Side-chain changes in a minibinder against a bacterial archease domain protein

A tyrosine, set among charged side chains on a helical stretch of surface, was the most distinctive residue of the site. It belonged to the target, a bacterial archease domain-containing protein, which was paired with a helical minibinder of 93 residues. All structures and binding outcomes described here were computed, and none was measured.

Target sequence: MTARPGAGHRSVAHTADLRIEAWAPTRQRCIAEAVHGMVDSFADAQLPSPDTTVECAVAGERDEDLLVGVLDEVIYRMETRGELPVATEVSPTAKGVRVRFRMVDSAAVVSTGSVPKAVSLHELRIAPHADGWSCSVTIDV

Starting binder sequence: GYYKILYDLYDEVKPLVDEKTQKLILEAIEHLIRKLKEYAGSKKKQKQAARAVFRRLAGIVSRYSEEQGNDEIFDKAEKILKKYLEKVLESLN

Predicted starting complex, target first:
């Protein structure tokens, strides 16, 4: 007697955390590269021309707080305003960093991966070294 | 609950900033309320969302403080934000 087809189940790891690693000559450019890495993980490389500029500030005493805060801002604006940065400029301030984003409407962007939901603090790193700066950050998707 | 804590936060920071900045703060607070509802099954995710939004609130006031050339605004707001973050985190235990 043949068993009926297809009774079963499987647990599938359908959401792996996304790991971004970035490097640059300065802290601010390293943070900007991390933004680029996060956007590239889920958006087609052929991004539309930007049509708006947004400025914001991220306050924090630790470099890790600044990295997370800038990445959180991208997620926040995508969720609340449907905006996605195609260019990011980070500059130091007395209380942290100022960020200038050149934005496109996220509806105009072809999705190629899972959309970021949150920045994980697990194994978060941003540090200087002899040749510049590097960072590593995990994104929940 | 966290509703009262978050709107008390708004009332305390509101007089420090202009109407445009008040709207940005309120928008961020209301976004946190939505995330706290969404994450009601996970205290870890709720606390992570709270820390993320409070960091954003600090950035909003920091920008305003710099635009006004007045560090006292951010210094006052930072103390208020630290107090209310502790209250929100405790309310989520």
């Amino acid at each position: 007697m043949t068993a009926r087809p297809g009774a079963g189940h499987r647990s599938v790891a359908h959401t792996a955390d996304l790991r971004i690693e970035a490097w640059a000559p300065t802290r601010q450019r390293c943070i900007a590269e991390a933004v680029h890495g996060m956007v590239d993980s889920f958006a087609d490389a052929q991004l539309p021309s930007p049509d708006t500029t947004v400025e914001c500030a991220v306050a924090g005493e630790r470099d890790e707080d600044l990295l997370v805060g800038v990445l959180d801002e991208v997620i926040y604006r995508m969720e609340t305003r449907g905006e996605l940065p195609v260019a990011t400029e980070v500059s130091p301030t007395a209380k942290g960093v100022r960020v200038r984003f050149r934005m496109v409407d996220s509806a105009a962007v072809v999705s190629t991966g899972s959309v970021p939901k949150a920045v994980s603090l697990h194994e978060l790193r941003i540090a200087p070294h002899a040749d510049g700066w590097s960072c590593s950050v995990t994104i929940d998707v | 609950g966290y509703y009262k804590i978050l709107y008390d936060l708004y009332d305390e920071v509101k007089p420090l900033v202009d109407e445009k900045t008040q709207k940005l703060i309120l928008e961020a607070i209301e976004h946190l309320i939505r995330k706290l509802k969404e994450y009601a099954g996970s205290k870890k995710k709720q606390k992570q969302a709270a820390r993320a939004v409070f960091r954003r609130l600090a950035g909003i006031v920091s920008r305003y403080s710099e635009e006004q050339g007045n560090d006292e605004i951010f210094d006052k707001a930072e103390k208020i934000l630290k107090k209310y973050l502790e209250k929100v985190l405790e309310s989520l235990n």

In the starting model, the binder's second helix placed His31 against that tyrosine, target Tyr76, while binder Glu27 and Lys35 formed salt bridges with target Arg81 and Glu79, respectively. On the third helix, Arg55 and Arg56 paired with target Asp72 and Glu73, and Arg63 and Glu66 reached the target's strands. The fourth helix brought Phe74 and Asp75 up to target Lys95, in a loop. Each variant carried one mutation in the binder and was compared with the reference, meaning the best design up to that point.

Variant 1. Lys35→Val was inferior to the starting design by the score. The lysine had extended from the second helix to form a salt bridge with target Glu79, whereas the short, uncharged valine found no lasting contact. Loss of the charge pair was the likely cost, and Lys35 stayed.

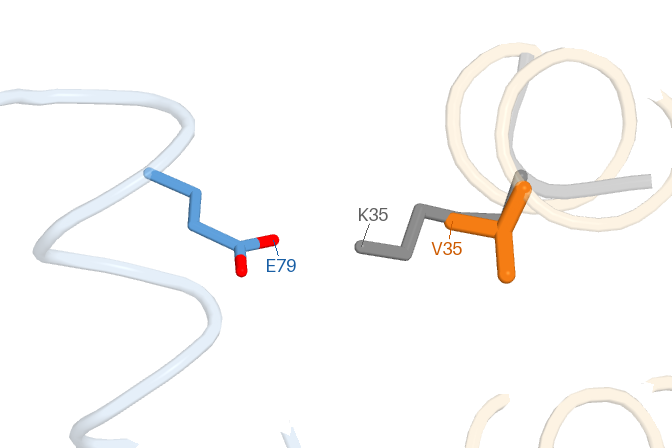
Lys35→Val beside target Glu79, with the old side chain in gray, the new one in orange and the target in blue. Each close-up shows one of several predicted models, with close polar atoms joined by dashes; some don't hold up in repeat predictions, and the text doesn't count them.

Variant 2. Ile60→Arg proved superior by the score and became the reference. Isoleucine, on the third helix, had only grazed target Ala57. Arginine reached target Glu73 and formed a salt bridge, although it also came near the positive charge of target Arg77. Binder Arg56 took over from Arg55 in pairing with target Asp72, and binder Gln48 lost its hydrogen bond to the backbone of target Val119. Giving a nearly idle position an acidic partner apparently outweighed the drawbacks.

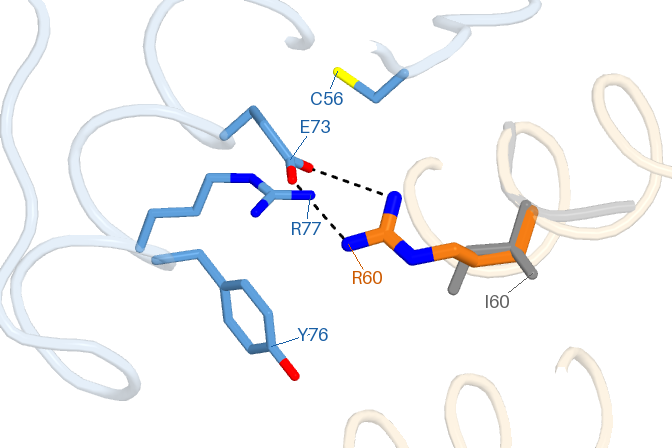
Ile60→Arg with target Cys56, Glu73, Tyr76 and Arg77.

Variant 3. His31→Trp left the score essentially unchanged. Like histidine, tryptophan lay against target Tyr76 and Thr80 and hydrogen-bonded to Glu79. Both side chains offer a flat ring with an NH donor, which may explain why they served equally well. The reference kept His31.

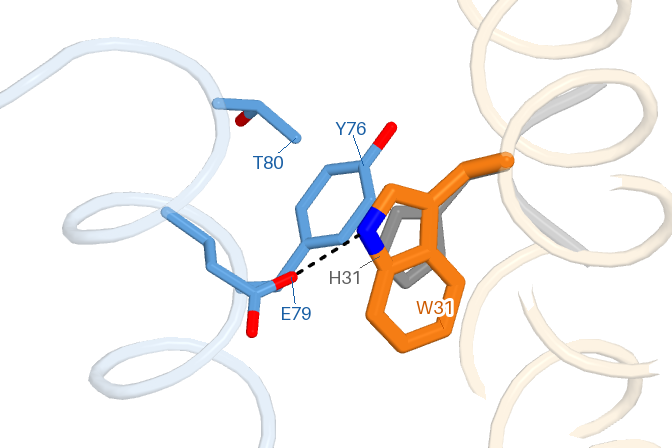
His31→Trp beside target Tyr76, Glu79 and Thr80.

Variant 4. By the score, Gly59→Ile was far inferior. The glycine, on the third helix, had made only glancing contact with Ala57 and Ala59 in a target strand. With isoleucine, the binder could not be placed reliably on the target. A bulky, branched side chain probably had no room where helix and strand approached each other, and the glycine was retained.

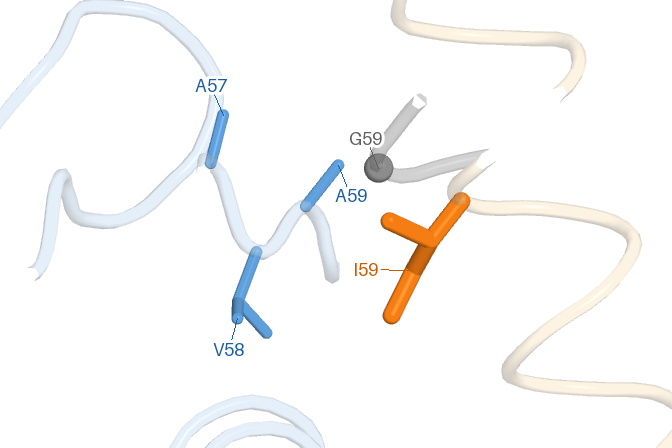
Gly59→Ile with target Ala57, Val58 and Ala59.

Variant 5. Glu27→Lys was far inferior by the score and was set aside. Glutamate had formed a salt bridge with target Arg81, and the lysine variant gave no trustworthy binding arrangement. Reversing the charge would have replaced attraction with repulsion, a plausible reason for so large an effect.

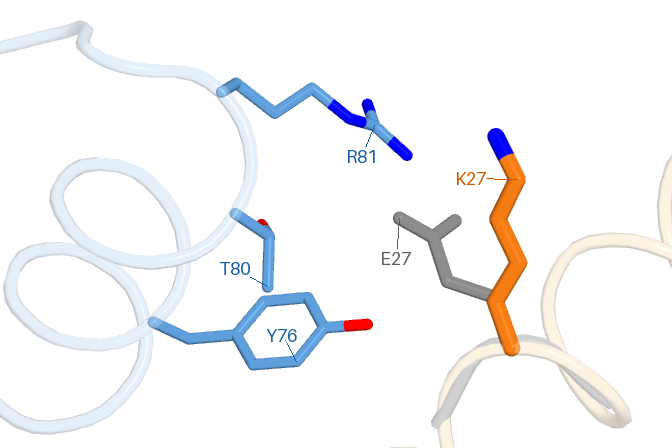
Glu27→Lys laid onto the reference pose, with target Tyr76, Thr80 and Arg81.

Variant 6. Phe74→Tyr came out about level with the reference. From the fourth helix, either ring rested on target Ala59 and Lys95, whose long side chain offers a hydrocarbon surface as well as a charge. The added hydroxyl seemed to be tolerated without contributing, so Phe74 remained.

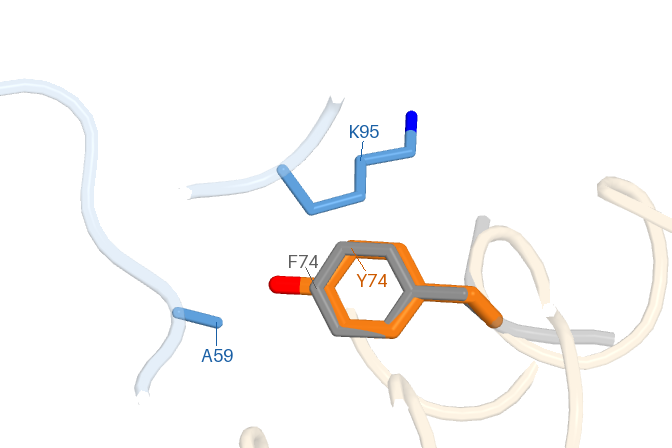
Phe74→Tyr beside target Ala59 and Lys95.

Variant 7. Phe74→Gln gave a design far inferior by the score. Glutamine lost the packing against target Ala59 and only brushed Lys95. New contacts elsewhere, from binder Glu27 to target Tyr76 and from binder Arg56 to the backbone of target Asp72, did not compensate. Together with the tyrosine result, this suggested that the position needed a broad ring surface that a flexible amide could not supply.

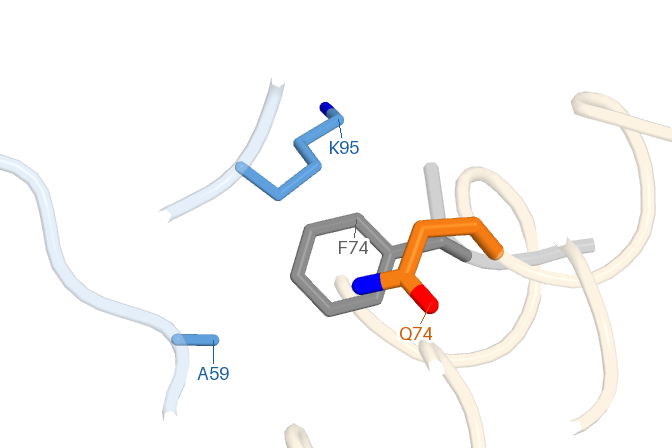
Phe74→Gln with target Ala59 and Lys95.

Variant 8. Glu66→Gln was inferior by the score. In the reference, this third-helix glutamate formed a salt bridge with Arg98 on a target strand. Glutamine, similar in size but neutral, made only marginal contact with target Thr93 and Arg98, which pointed to a role for the negative charge in this reference.

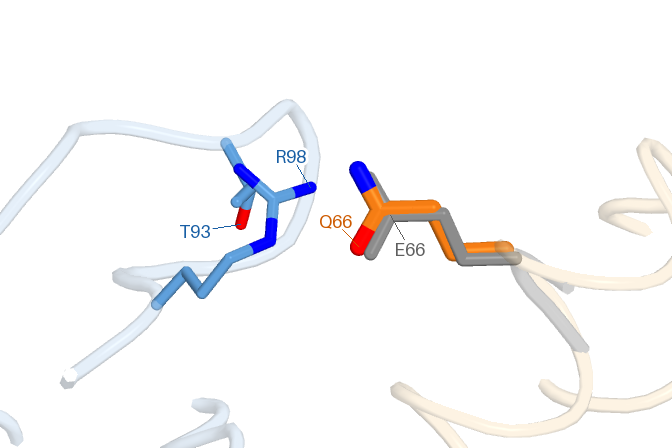
Glu66→Gln beside target Thr93 and Arg98.

Variant 9. With Arg56→Tyr, the design was inferior by the score. Arginine had bridged to target Asp72 and Glu73 while leaning on Tyr76. The new ring lay against Glu73 and Tyr76 but formed no salt bridge. Binder Ala28 and Ala52 gained packing against target Tyr76 and Asp72, respectively, and binder Gln48 gained a hydrogen bond to target Asp140. The contacts did not show whether the lost charge or the ring's bulk was responsible, and the mutation was dropped.

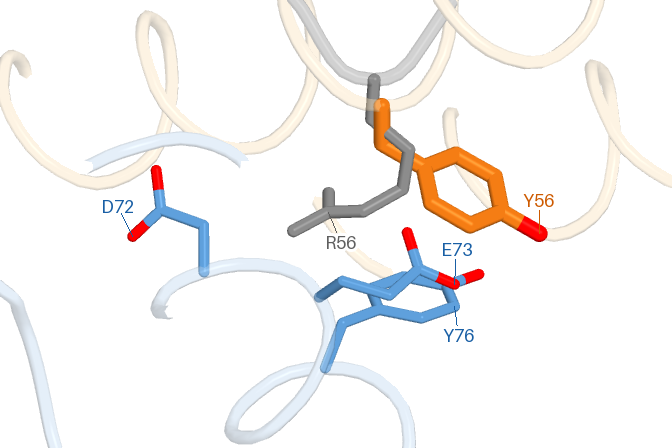
Arg56→Tyr with target Asp72, Glu73 and Tyr76.

Variant 10. Glu66→Ser ranked as inferior by the score. The salt bridge to target Arg98 disappeared, and serine held no stable contact, presumably being too short to reach. A new hydrogen bond from binder Arg56 to the backbone of target Asp72 did not make up the difference, so Glu66 stayed.

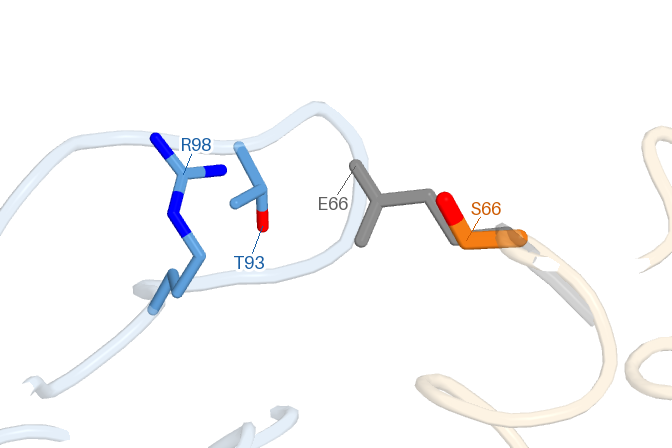
Glu66→Ser with target Thr93 and Arg98.

Variant 11. Arg63→Phe was superior by the score and was carried forward alongside Arg60. The arginine at position 63 had formed a salt bridge with target Glu55 but sat close to the like charge of target Arg98. Phenylalanine spread across target Glu55, Cys56, Ala57 and Arg98, and binder Glu66 gained packing against target Thr93. This strand surface seemed to suit a flat, neutral ring, which covered more of it and removed a likely repulsion.

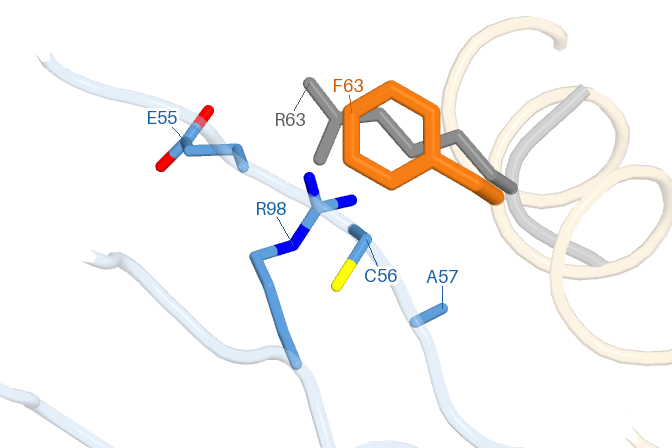
Arg63→Phe with target Glu55, Cys56, Ala57 and Arg98.

Variant 12. Ala52→Arg was comparable to the new reference by the score and was not kept. Alanine had scarcely reached target Asp72, while arginine packed against it without forming a salt bridge. Binder Arg55 also gained a salt bridge to target Asp65. The contacts did not explain why these additions brought no advantage.

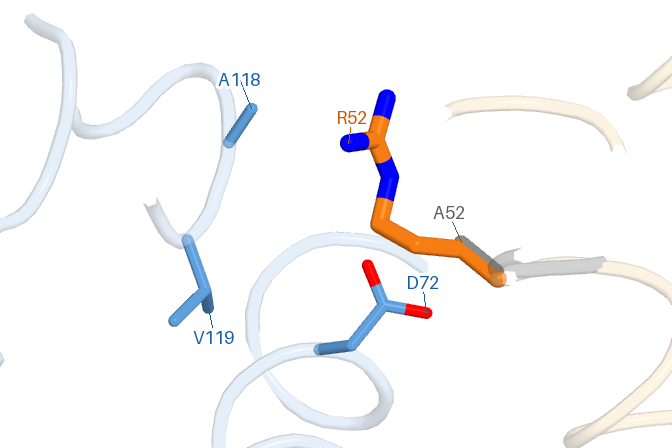
Ala52→Arg beside target Asp72, Ala118 and Val119.

Variant 13. Ala58→Ser made no appreciable difference to the score. Both small side chains only skimmed target Ala59, and the alanine was retained. The salt bridge between binder Asp75 and target Lys95 was lost in this variant, hinting that the pair contributed little.

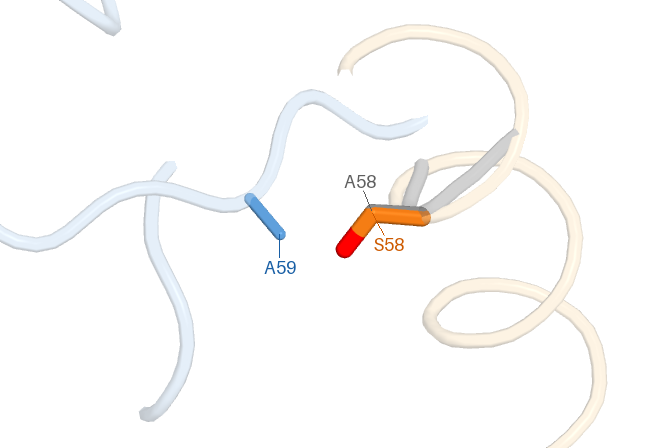
Ala58→Ser beside target Ala59.

Variant 14. Ala58→Lys scored on a par with the reference and was not adopted. The longer side chain turned a faint contact with target Ala59 into closer packing. Since alanine, serine and lysine fared alike, this third-helix position appeared to be a tolerant one at the margin of the interface.

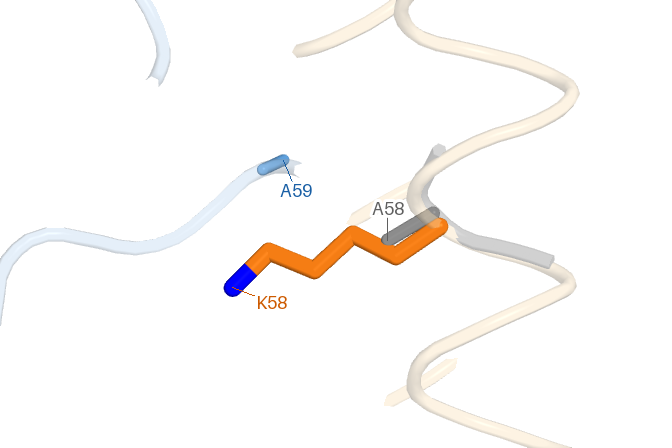
Ala58→Lys with target Ala59.

Variant 15. Glu66→Thr was roughly equivalent by the score. In this reference, glutamate packed against and hydrogen-bonded to target Thr93 and paired with target Arg98, whereas threonine merely grazed Arg98. The contacts did not account for this tolerance. Glutamine and serine had been tried before Phe63 was introduced, so the changed surroundings may have mattered. Glu66 was kept.

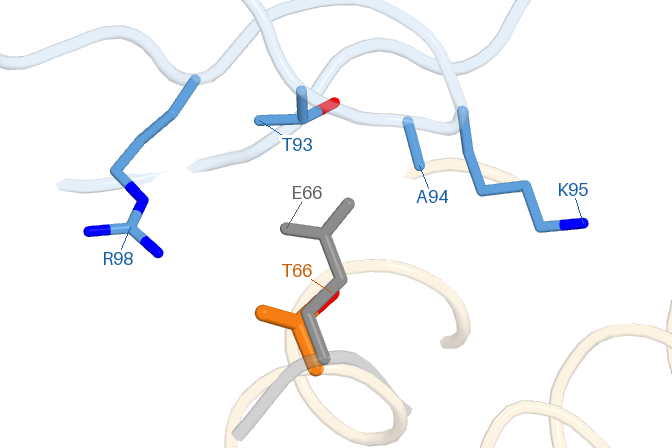
Glu66→Thr with target Thr93, Ala94, Lys95 and Arg98.

Variant 16. By the score, Glu66→Lys was inferior. Lysine gave up the contacts with target Thr93 and the salt bridge to Arg98, which it hardly touched. Threonine had lost the same interactions in the same reference without penalty, so the cost may have come from placing a positive charge near target Arg98 and Lys95.

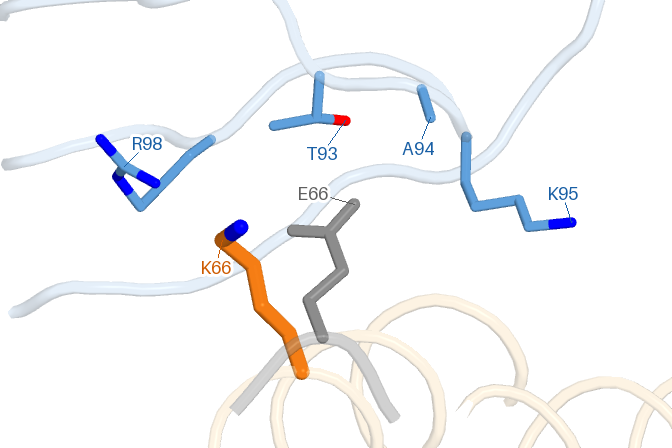
Glu66→Lys with target Thr93, Ala94, Lys95 and Arg98.

Variant 17. Arg56→Val was superior by the score and became the reference. Valine kept the packing against target Tyr76 while giving up the salt bridges to Asp72 and Glu73. Binder Ala28 settled against target Tyr76, binder His31 packed against target Glu79, and binder Gln48 hydrogen-bonded to target Asp140. Tyrosine had also removed the charge and gained some of these contacts, yet was inferior, so valine's compactness may have allowed a better fit. That comparison was imperfect, because only the valine variant contained Phe63.

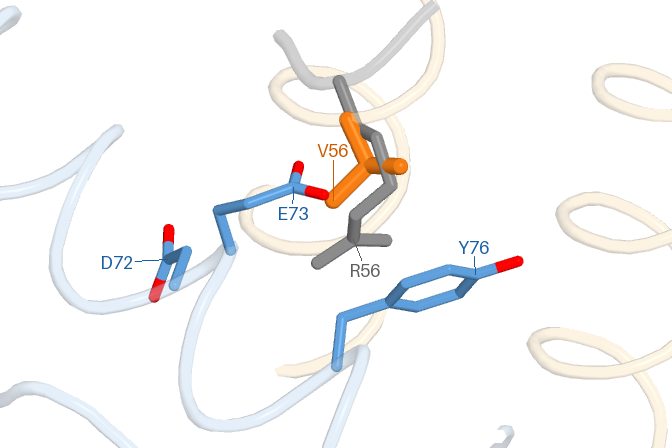
Arg56→Val beside target Asp72, Glu73 and Tyr76.

The best design overall was variant 17, which combined Arg56→Val + Ile60→Arg + Arg63→Phe, all on the third helix. It was far superior to the start by the score, and its interface was predicted with confidence.

Final binder sequence: GYYKILYDLYDEVKPLVDEKTQKLILEAIEHLIRKLKEYAGSKKKQKQAARAVFRVLAGRVSFYSEEQGNDEIFDKAEKILKKYLEKVLESLN

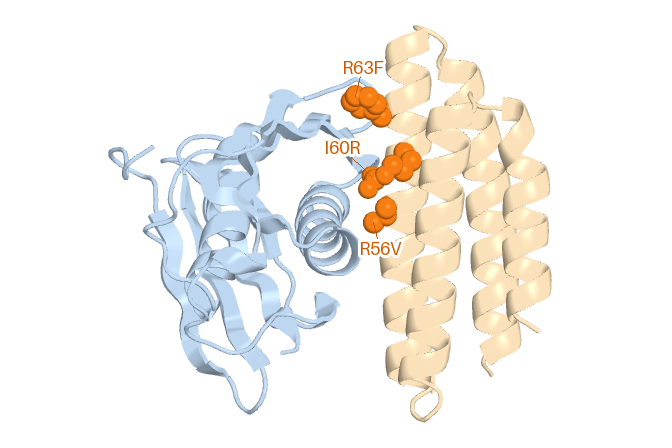
The whole final complex, with the target in pale blue, the binder in pale orange and the side chains that differ from the start as orange spheres.

Along the target's helical surface, the predictions favored close packing around Tyr76, flanked by complementary charges. The binder supplied the packing through a compact Val56, Ala28 and a hydrogen-bonding ring at position 31, where histidine and tryptophan both served. The favored charges were an acid at binder position 27 for target Arg81, and bases at positions 35 and 60 for target Glu79 and Glu73. In the final model, binder Arg55 also paired with target Asp72, and binder Gln48 hydrogen-bonded to target Val119 and Asp140, although neither binder position was varied.

Over the target's strands and the nearby loop, the predictions favored aromatic rings at binder positions 63 and 74, with glycine at 59. Glutamate suited position 66, although threonine matched it with Phe63 present and the final model lacked its salt bridge. Positions 52 and 58 accepted the substitutions tried without benefit.

The changes most damaging to predicted binding were a bulky isoleucine at binder position 59, a reversed charge at 27 and loss of the ring at 74. Valine at 35, tyrosine at 56, and glutamine, serine or lysine at 66 were also disfavored. Salt bridges had to be judged by their location: the predictions rewarded them at positions 27, 35 and 60, but preferred a well-fitting nonpolar side chain at 56 and 63.